# Reshaping a nanobody against a PqqD family protein

The starting design is a nanobody that meets its target, a PqqD family protein from Paenibacillus thalictri, mainly through its CDR2 loop and the neighboring framework. All structures and binding effects here are computed estimates, untested by experiment.

Target sequence: MGEYCMNKLYRQTKDVEGIEVGGEWIIMHVKNRTLTKLNGAGGTIWSLLHTQKSVSELTVELSKQLNYRHIIDETDVQTVLGELLQIGIIESFFEKQVNSY

Starting nanobody: QVQLQESGGGLVQAGGSLRLSCAASGSTLEIIRMGWYRQAPGKQRELLASITRLGIEIYADSVKDRFTISRDNAKNTVYLQINSLKPEDTAVYYCNSGSSDPDGDTYTYWGQGTQVTVSS

Numbering is sequential along each chain rather than by an antibody scheme, and residues are the nanobody's unless assigned to the target. Glu57, Tyr59 and Asp61 form backbone hydrogen bonds with a target strand at Lys37, Leu35 and Arg33, respectively. Thr52, Leu54, Ile56 and Ile58 lie against a target helix bearing Glu83 and Ile87. Each trial is compared with the best design so far, called the reference.

Trial 1. Ile58Phe replaces a CDR2 residue that rests on target Ile87. The swap is expected to reduce affinity sharply. No reliable binding pose emerges, perhaps because the aromatic ring needs more room than the site offers.

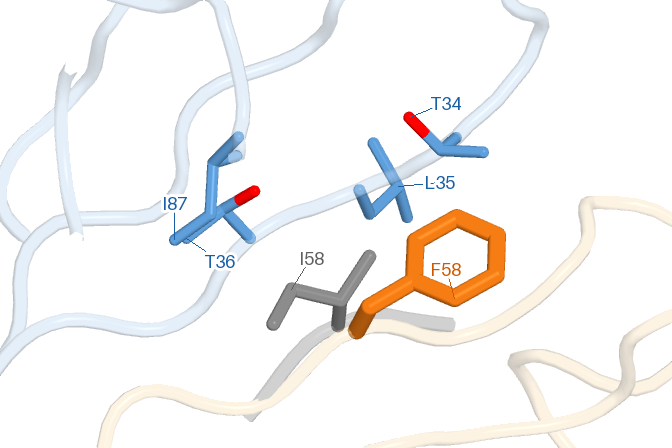
Ile58Phe overlaid on the earlier pose near target Thr34 and Ile87, with the old side chain gray, the new one orange and target residues blue. Only one of the repeated predictions is pictured each time, with dashes for its possible hydrogen bonds; some don't hold up in repeat predictions, and the text doesn't count them.

Trial 2. Tyr59Ser alters a CDR2 residue whose backbone pairs with target Leu35 and which leans on target Lys37. The variant comes out far ahead in the prediction and becomes the reference. Ser59 keeps the backbone pairing but leaves target Lys37, and Glu57 loses its backbone bond to that lysine. Leu54 and Ile56 release target Thr79 and Ile87, respectively, while CDR1 engages: Ile32 reaches target Glu83, and Arg33 hydrogen-bonds to target Gln86. Removing the ring probably lets the nanobody settle differently against the helix.

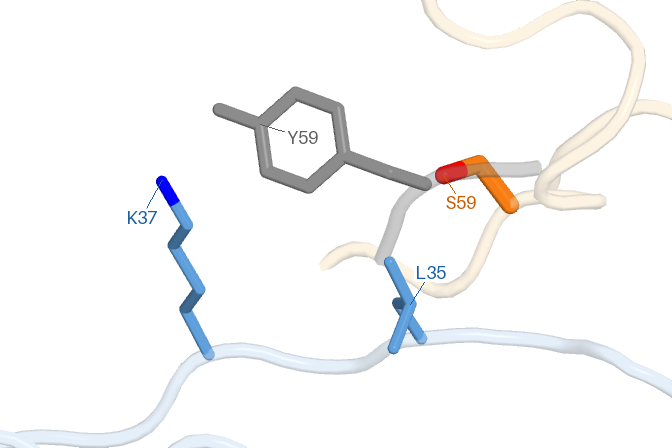
Tyr59Ser beside target Leu35 and Lys37.

Trial 3. In CDR1, Ile32 sits against target Glu83 and Gln86. With Ile32Leu, the nanobody is predicted to bind much more weakly. Leucine only grazes target Gly82 and Glu83, suggesting that a side chain branched close to the backbone fits this surface better.

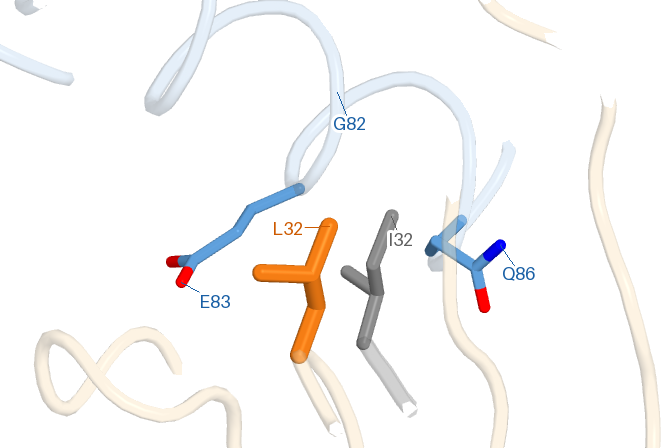
Ile32Leu near target Gly82, Glu83 and Gln86.

Trial 4. Leu54Asn changes a CDR2 residue that lies against target Glu83 and hydrogen-bonds to it through the backbone. This variant falls far behind in the prediction, with no dependable pose. Asparagine could offer the same backbone bond, so the loss of leucine's nonpolar surface is a likelier cause.

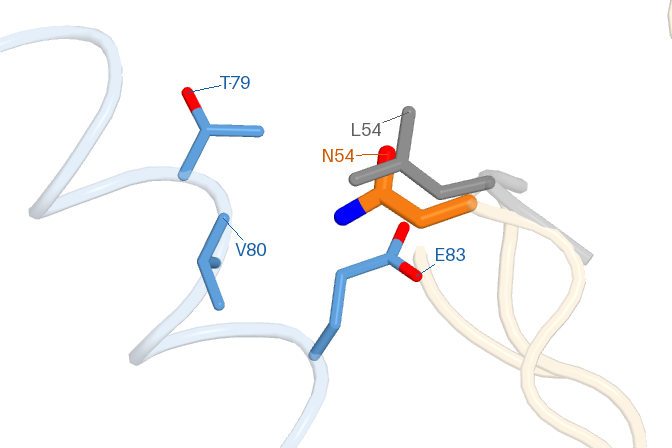
Leu54Asn overlaid on the earlier pose near target Thr79, Val80 and Glu83.

Trial 5. Arg33Thr and Ser99Gln come together. Arg33 hydrogen-bonds to both the backbone and side chain of target Gln86, which Ser99 in CDR3 just brushes. The pair is expected to reduce affinity greatly. Thr33 still touches that glutamine but makes neither bond, Gln99 has no lasting contact, and Ile56 picks up target Leu84. The missing bonds are a plausible cause, though neither swap is isolated.

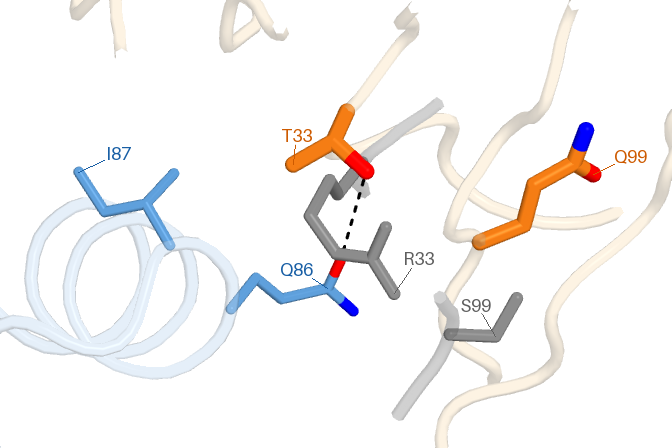
Arg33Thr and Ser99Gln with target Gln86 and Ile87.

Trial 6. Gly98Asn adds a side chain where CDR3 skims target Gln86. Much weaker binding is predicted. Asn98 finds no steady partner, Ile32 leaves target Glu83, and Arg33 loses its bond to the backbone of target Gln86. Meanwhile, Leu54 gains target Thr79 and Val80, and Ile56 regains target Ile87. The added bulk may tip the nanobody back toward its starting arrangement.

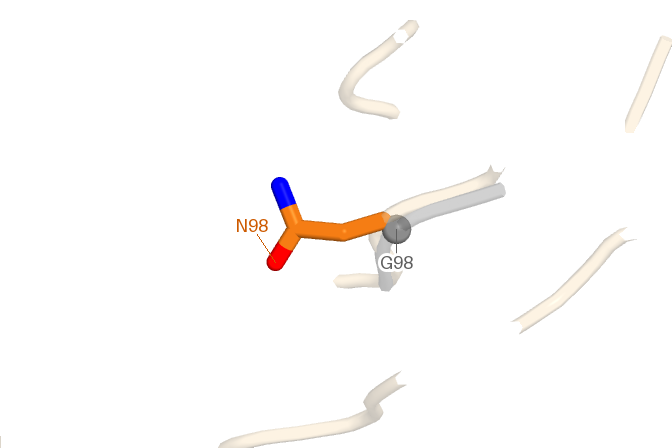
Gly98Asn, with the earlier nanobody overlaid on the new pose and no target residue near enough to draw.

Trial 7. Thr52 in CDR2 both nestles against target Glu83 and hydrogen-bonds to it. Thr52Asn comes out far behind in the prediction, and its placement on the target is uncertain. Asparagine can also donate a hydrogen bond, but its longer reach may not suit a carboxylate positioned for threonine's hydroxyl.

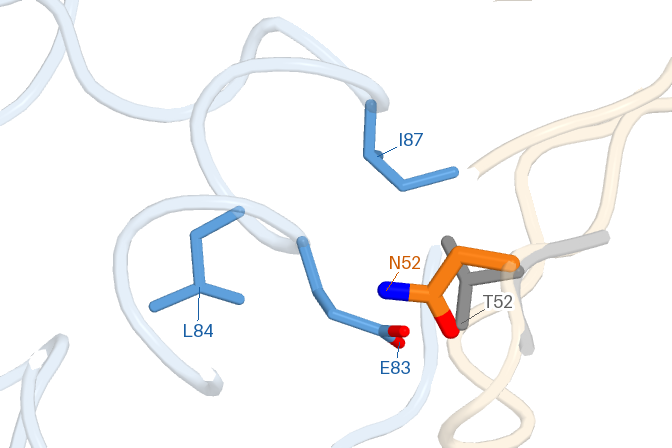
Thr52Asn overlaid on the earlier pose near target Glu83, Leu84 and Ile87.

Trial 8. Arg53Lys and Ser59Asn alter two CDR2 residues that bond through their backbones, to target Glu83 and Leu35 respectively. Together they are expected to enhance affinity, and both enter the reference. Both bonds persist, and Glu57 adds a backbone hydrogen bond to target Thr36. That extra tie to the strand may help, but the gain cannot be assigned to either swap.

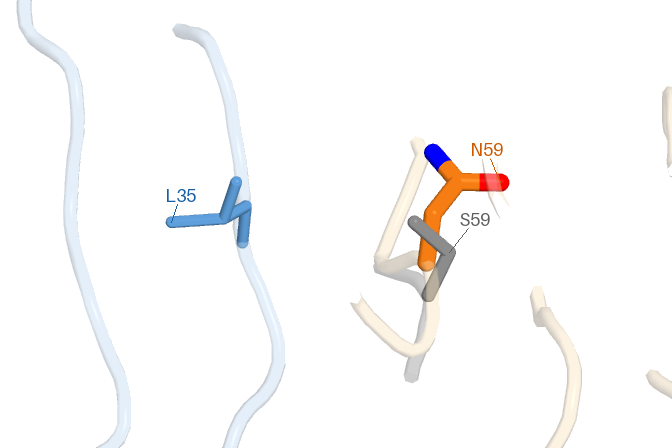
Ser59Asn beside target Leu35.

Trial 9. Arg33Ser is paired with Ile58Leu. Arg33 bonds to target Gln86 and touches target Ile87, while Ile58 contacts target Thr34 and Ile87. The variant is predicted to bind far more weakly and has no trustworthy pose. Serine's short reach, leucine's different branching, or both could be responsible.

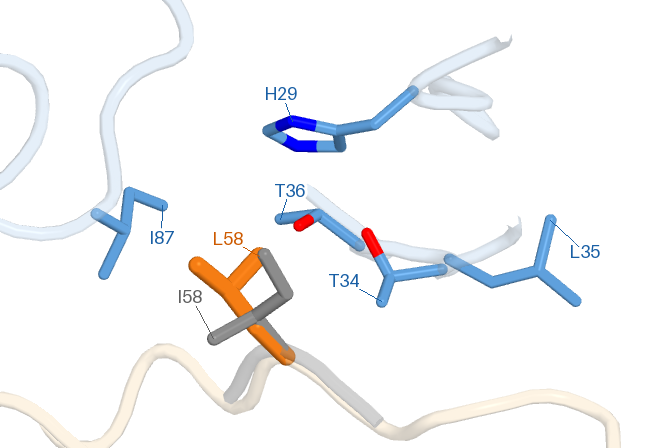
Ile58Leu overlaid on the earlier pose near target Thr34 and Ile87.

Trial 10. Leu54Val shortens a side chain resting on target Glu83, and Gly104Met enlarges a CDR3 residue in faint contact with target Lys8. The prediction puts the pair far behind, without a convincing pose. Valine may cover too little of the helix, although the methionine could also be at fault.

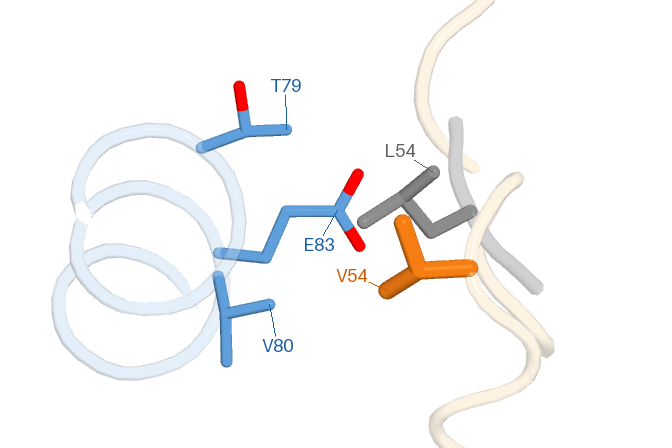
Leu54Val near target Thr79, Val80 and Glu83.

Trial 11. Asn59Leu revisits the residue paired through its backbone with target Leu35. A large reduction in affinity is expected. The pairing survives, but Glu57 loses its bond to target Thr36 and framework Lys64 parts from target Leu35. Taken with the earlier swaps, this suggests that the position prefers a compact polar side chain to a hydrophobic one.

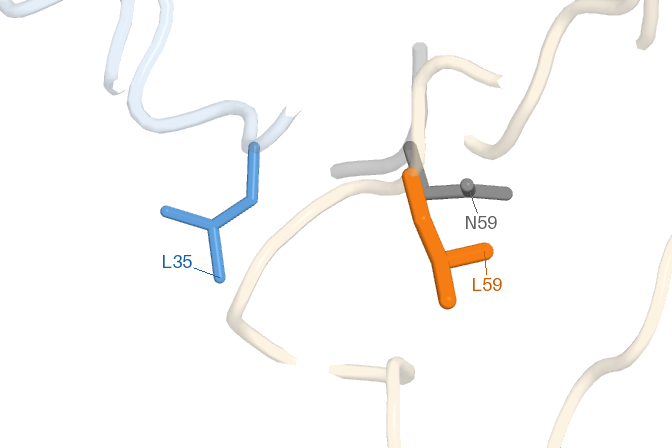
Asn59Leu beside target Leu35.

Trial 12. Ile56Lys and Gly104Glu introduce two charges. Ile56 in CDR2 fits against target Leu38 and Ile87, while Gly104 grazes target Lys8. Binding is predicted to be much weaker, and no secure pose is found. Placing lysine among hydrophobic residues is probably costly, though the glutamate's share is unknown.

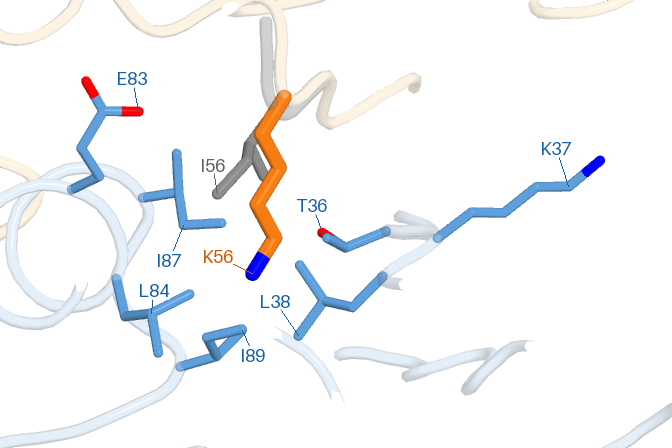
Ile56Lys overlaid on the earlier pose near target Leu38, Leu84 and Ile87.

Trial 13. Ile58Val removes one carbon from the side chain touching target Thr34 and Ile87. The variant is predicted to bind more tightly and takes over as the reference. Valine keeps both contacts, and framework Leu47 now reaches target Thr34, although Glu57 gives up its bond to target Thr36. The smaller residue may allow a closer approach, consistent with the crowding inferred for phenylalanine.

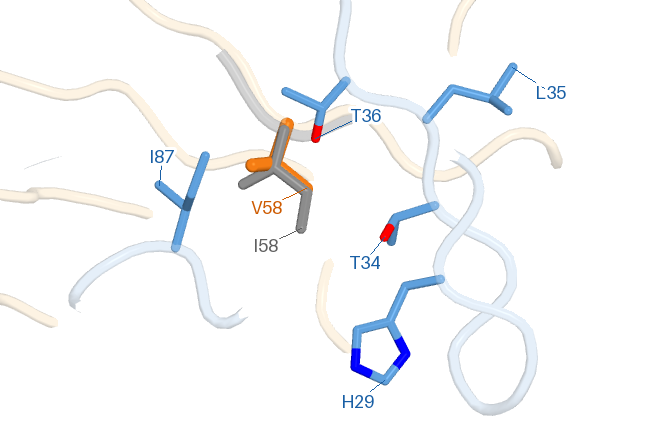
Ile58Val near target Thr34 and Ile87.

Trial 14. Leu54Asp changes the residue that rests on target Glu83 and bonds to it through the backbone. It is expected to reduce affinity steeply, and the pose becomes unreliable. Like asparagine, aspartate gives up nonpolar surface, and its charge probably repels the glutamate as well.

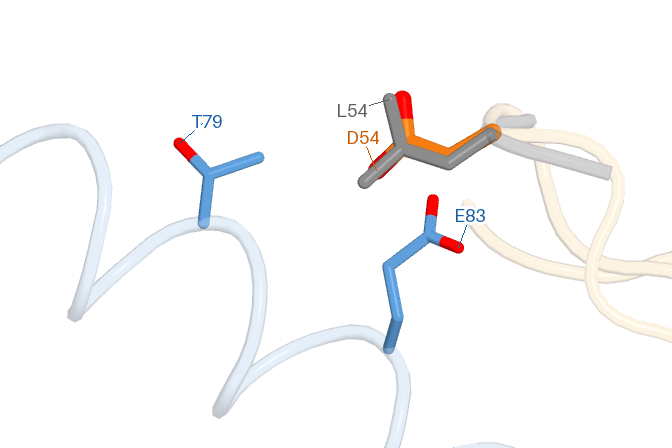
Leu54Asp overlaid on the earlier pose near target Thr79 and Glu83.

Trial 15. Ile56Tyr puts a ring where isoleucine meets target Leu38. The variant lands far behind in the prediction, with no well-defined pose. The space between the target's strand and helix may suit an aliphatic side chain but be too narrow for tyrosine.

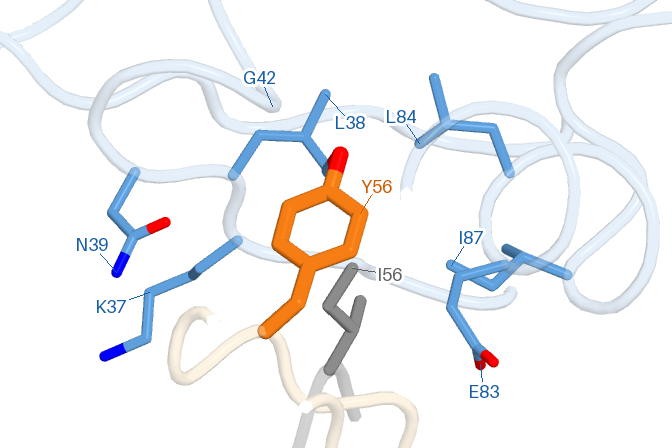
Ile56Tyr near target Leu38, Glu83, Leu84 and Ile87.

Trial 16. Ile32Val trims the residue lying on target Glu83 and Gln86, while Ser50Gln lengthens a CDR2 residue that brushes target Ile87. The pair comes out about level in the prediction, so the reference stands. Val32 keeps both contacts, and Gln50 remains marginal. Valine's isoleucine-like branching may preserve the fit, though the two swaps could offset each other.

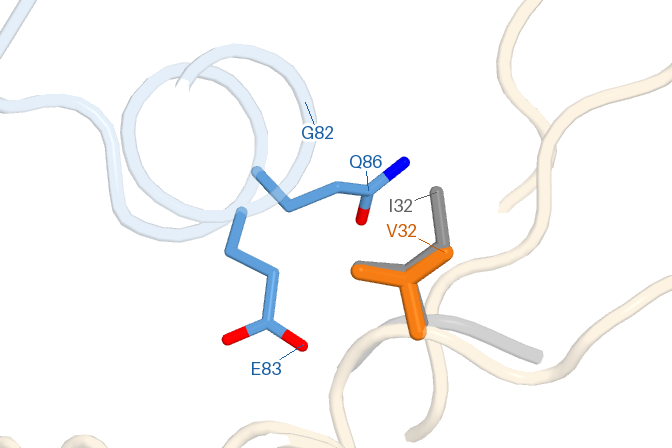
Ile32Val near target Gly82, Glu83 and Gln86.

Trial 17. Ile32Arg brings a positive charge to the position touching target Glu83 and Gln86. The nanobody is predicted to bind far more weakly. Arg32 contacts only the glutamine and forms no salt bridge. Leu47 also leaves target Thr34, and Ser100 in CDR3 loses a hydrogen bond to target Gln86. A compact shape seems to matter more here than a complementary charge.

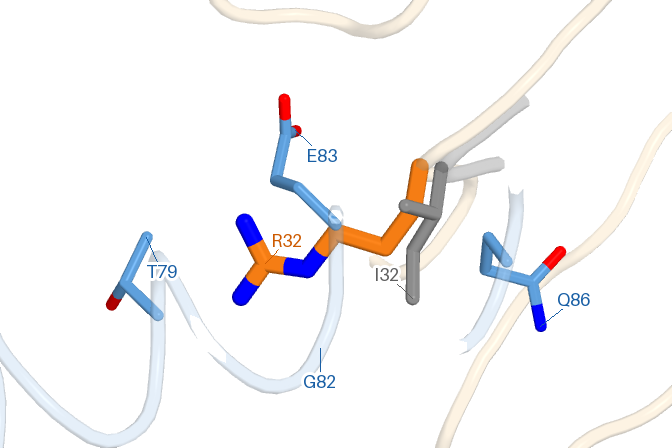
Ile32Arg near target Thr79, Gly82, Glu83 and Gln86.

Trial 18. Arg33Tyr accompanies Ile56Val. Arg33 bonds to the backbone of target Gln86 and touches target Ile87, while Ile56 contacts target Leu38. The combination is expected to reduce affinity severely and yields no credible pose. Tyrosine may fail to reproduce arginine's bond, or valine may leave a gap, but their effects cannot be separated.

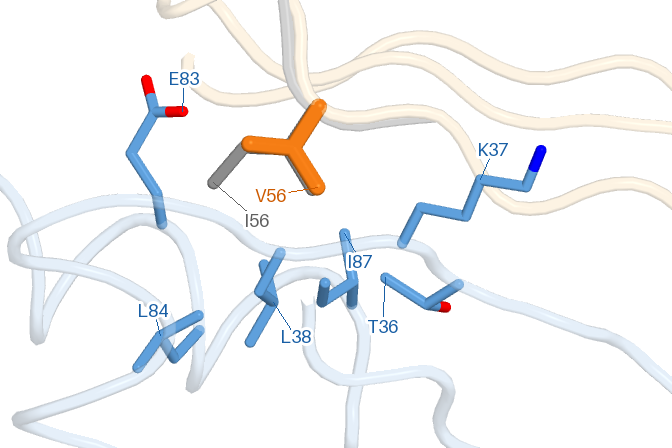
Ile56Val overlaid on the earlier pose near target Leu38 and Ile87.

The best design overall is the reference from trial 13, which differs from the start by Arg53Lys, Ile58Val and Tyr59Asn. It is predicted to bind much more tightly than the starting nanobody, and its interface is modeled with confidence.

Final nanobody: QVQLQESGGGLVQAGGSLRLSCAASGSTLEIIRMGWYRQAPGKQRELLASITKLGIEVNADSVKDRFTISRDNAKNTVYLQINSLKPEDTAVYYCNSGSSDPDGDTYTYWGQGTQVTVSS

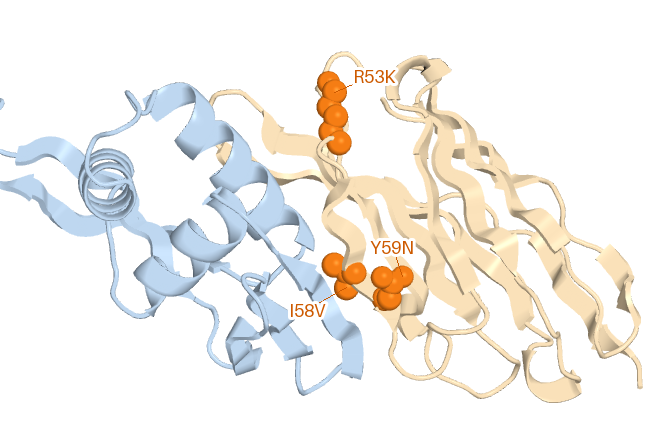
The final complex, with the target pale blue, the nanobody pale orange and side chains that differ from the start as orange spheres.

The predictions favor a binder that holds the target's helix and strand together. On the helix, target Glu83 takes hydrogen bonds from Thr52 and the backbones of Lys53 and Leu54, with nonpolar cover from Leu54 and a compact, beta-branched residue at position 32. Target Gln86 bonds to Arg33, Ser99 and Ser100. Arginine appears worth keeping at position 33, although it was never swapped alone.

Toward the strand, the predictions favor isoleucine at position 56 against target Leu38, and the smaller valine at 58 against target Thr34 and Ile87. Positions 59 and 61 pair through their backbones with target Leu35 and Arg33, and 59 does best with a small polar side chain. The choices to avoid are aromatic rings at 56, 58 and 59, leucine at 32 or 59, arginine at 32, asparagine at 52 or in place of Gly98, and short polar or acidic residues at 54.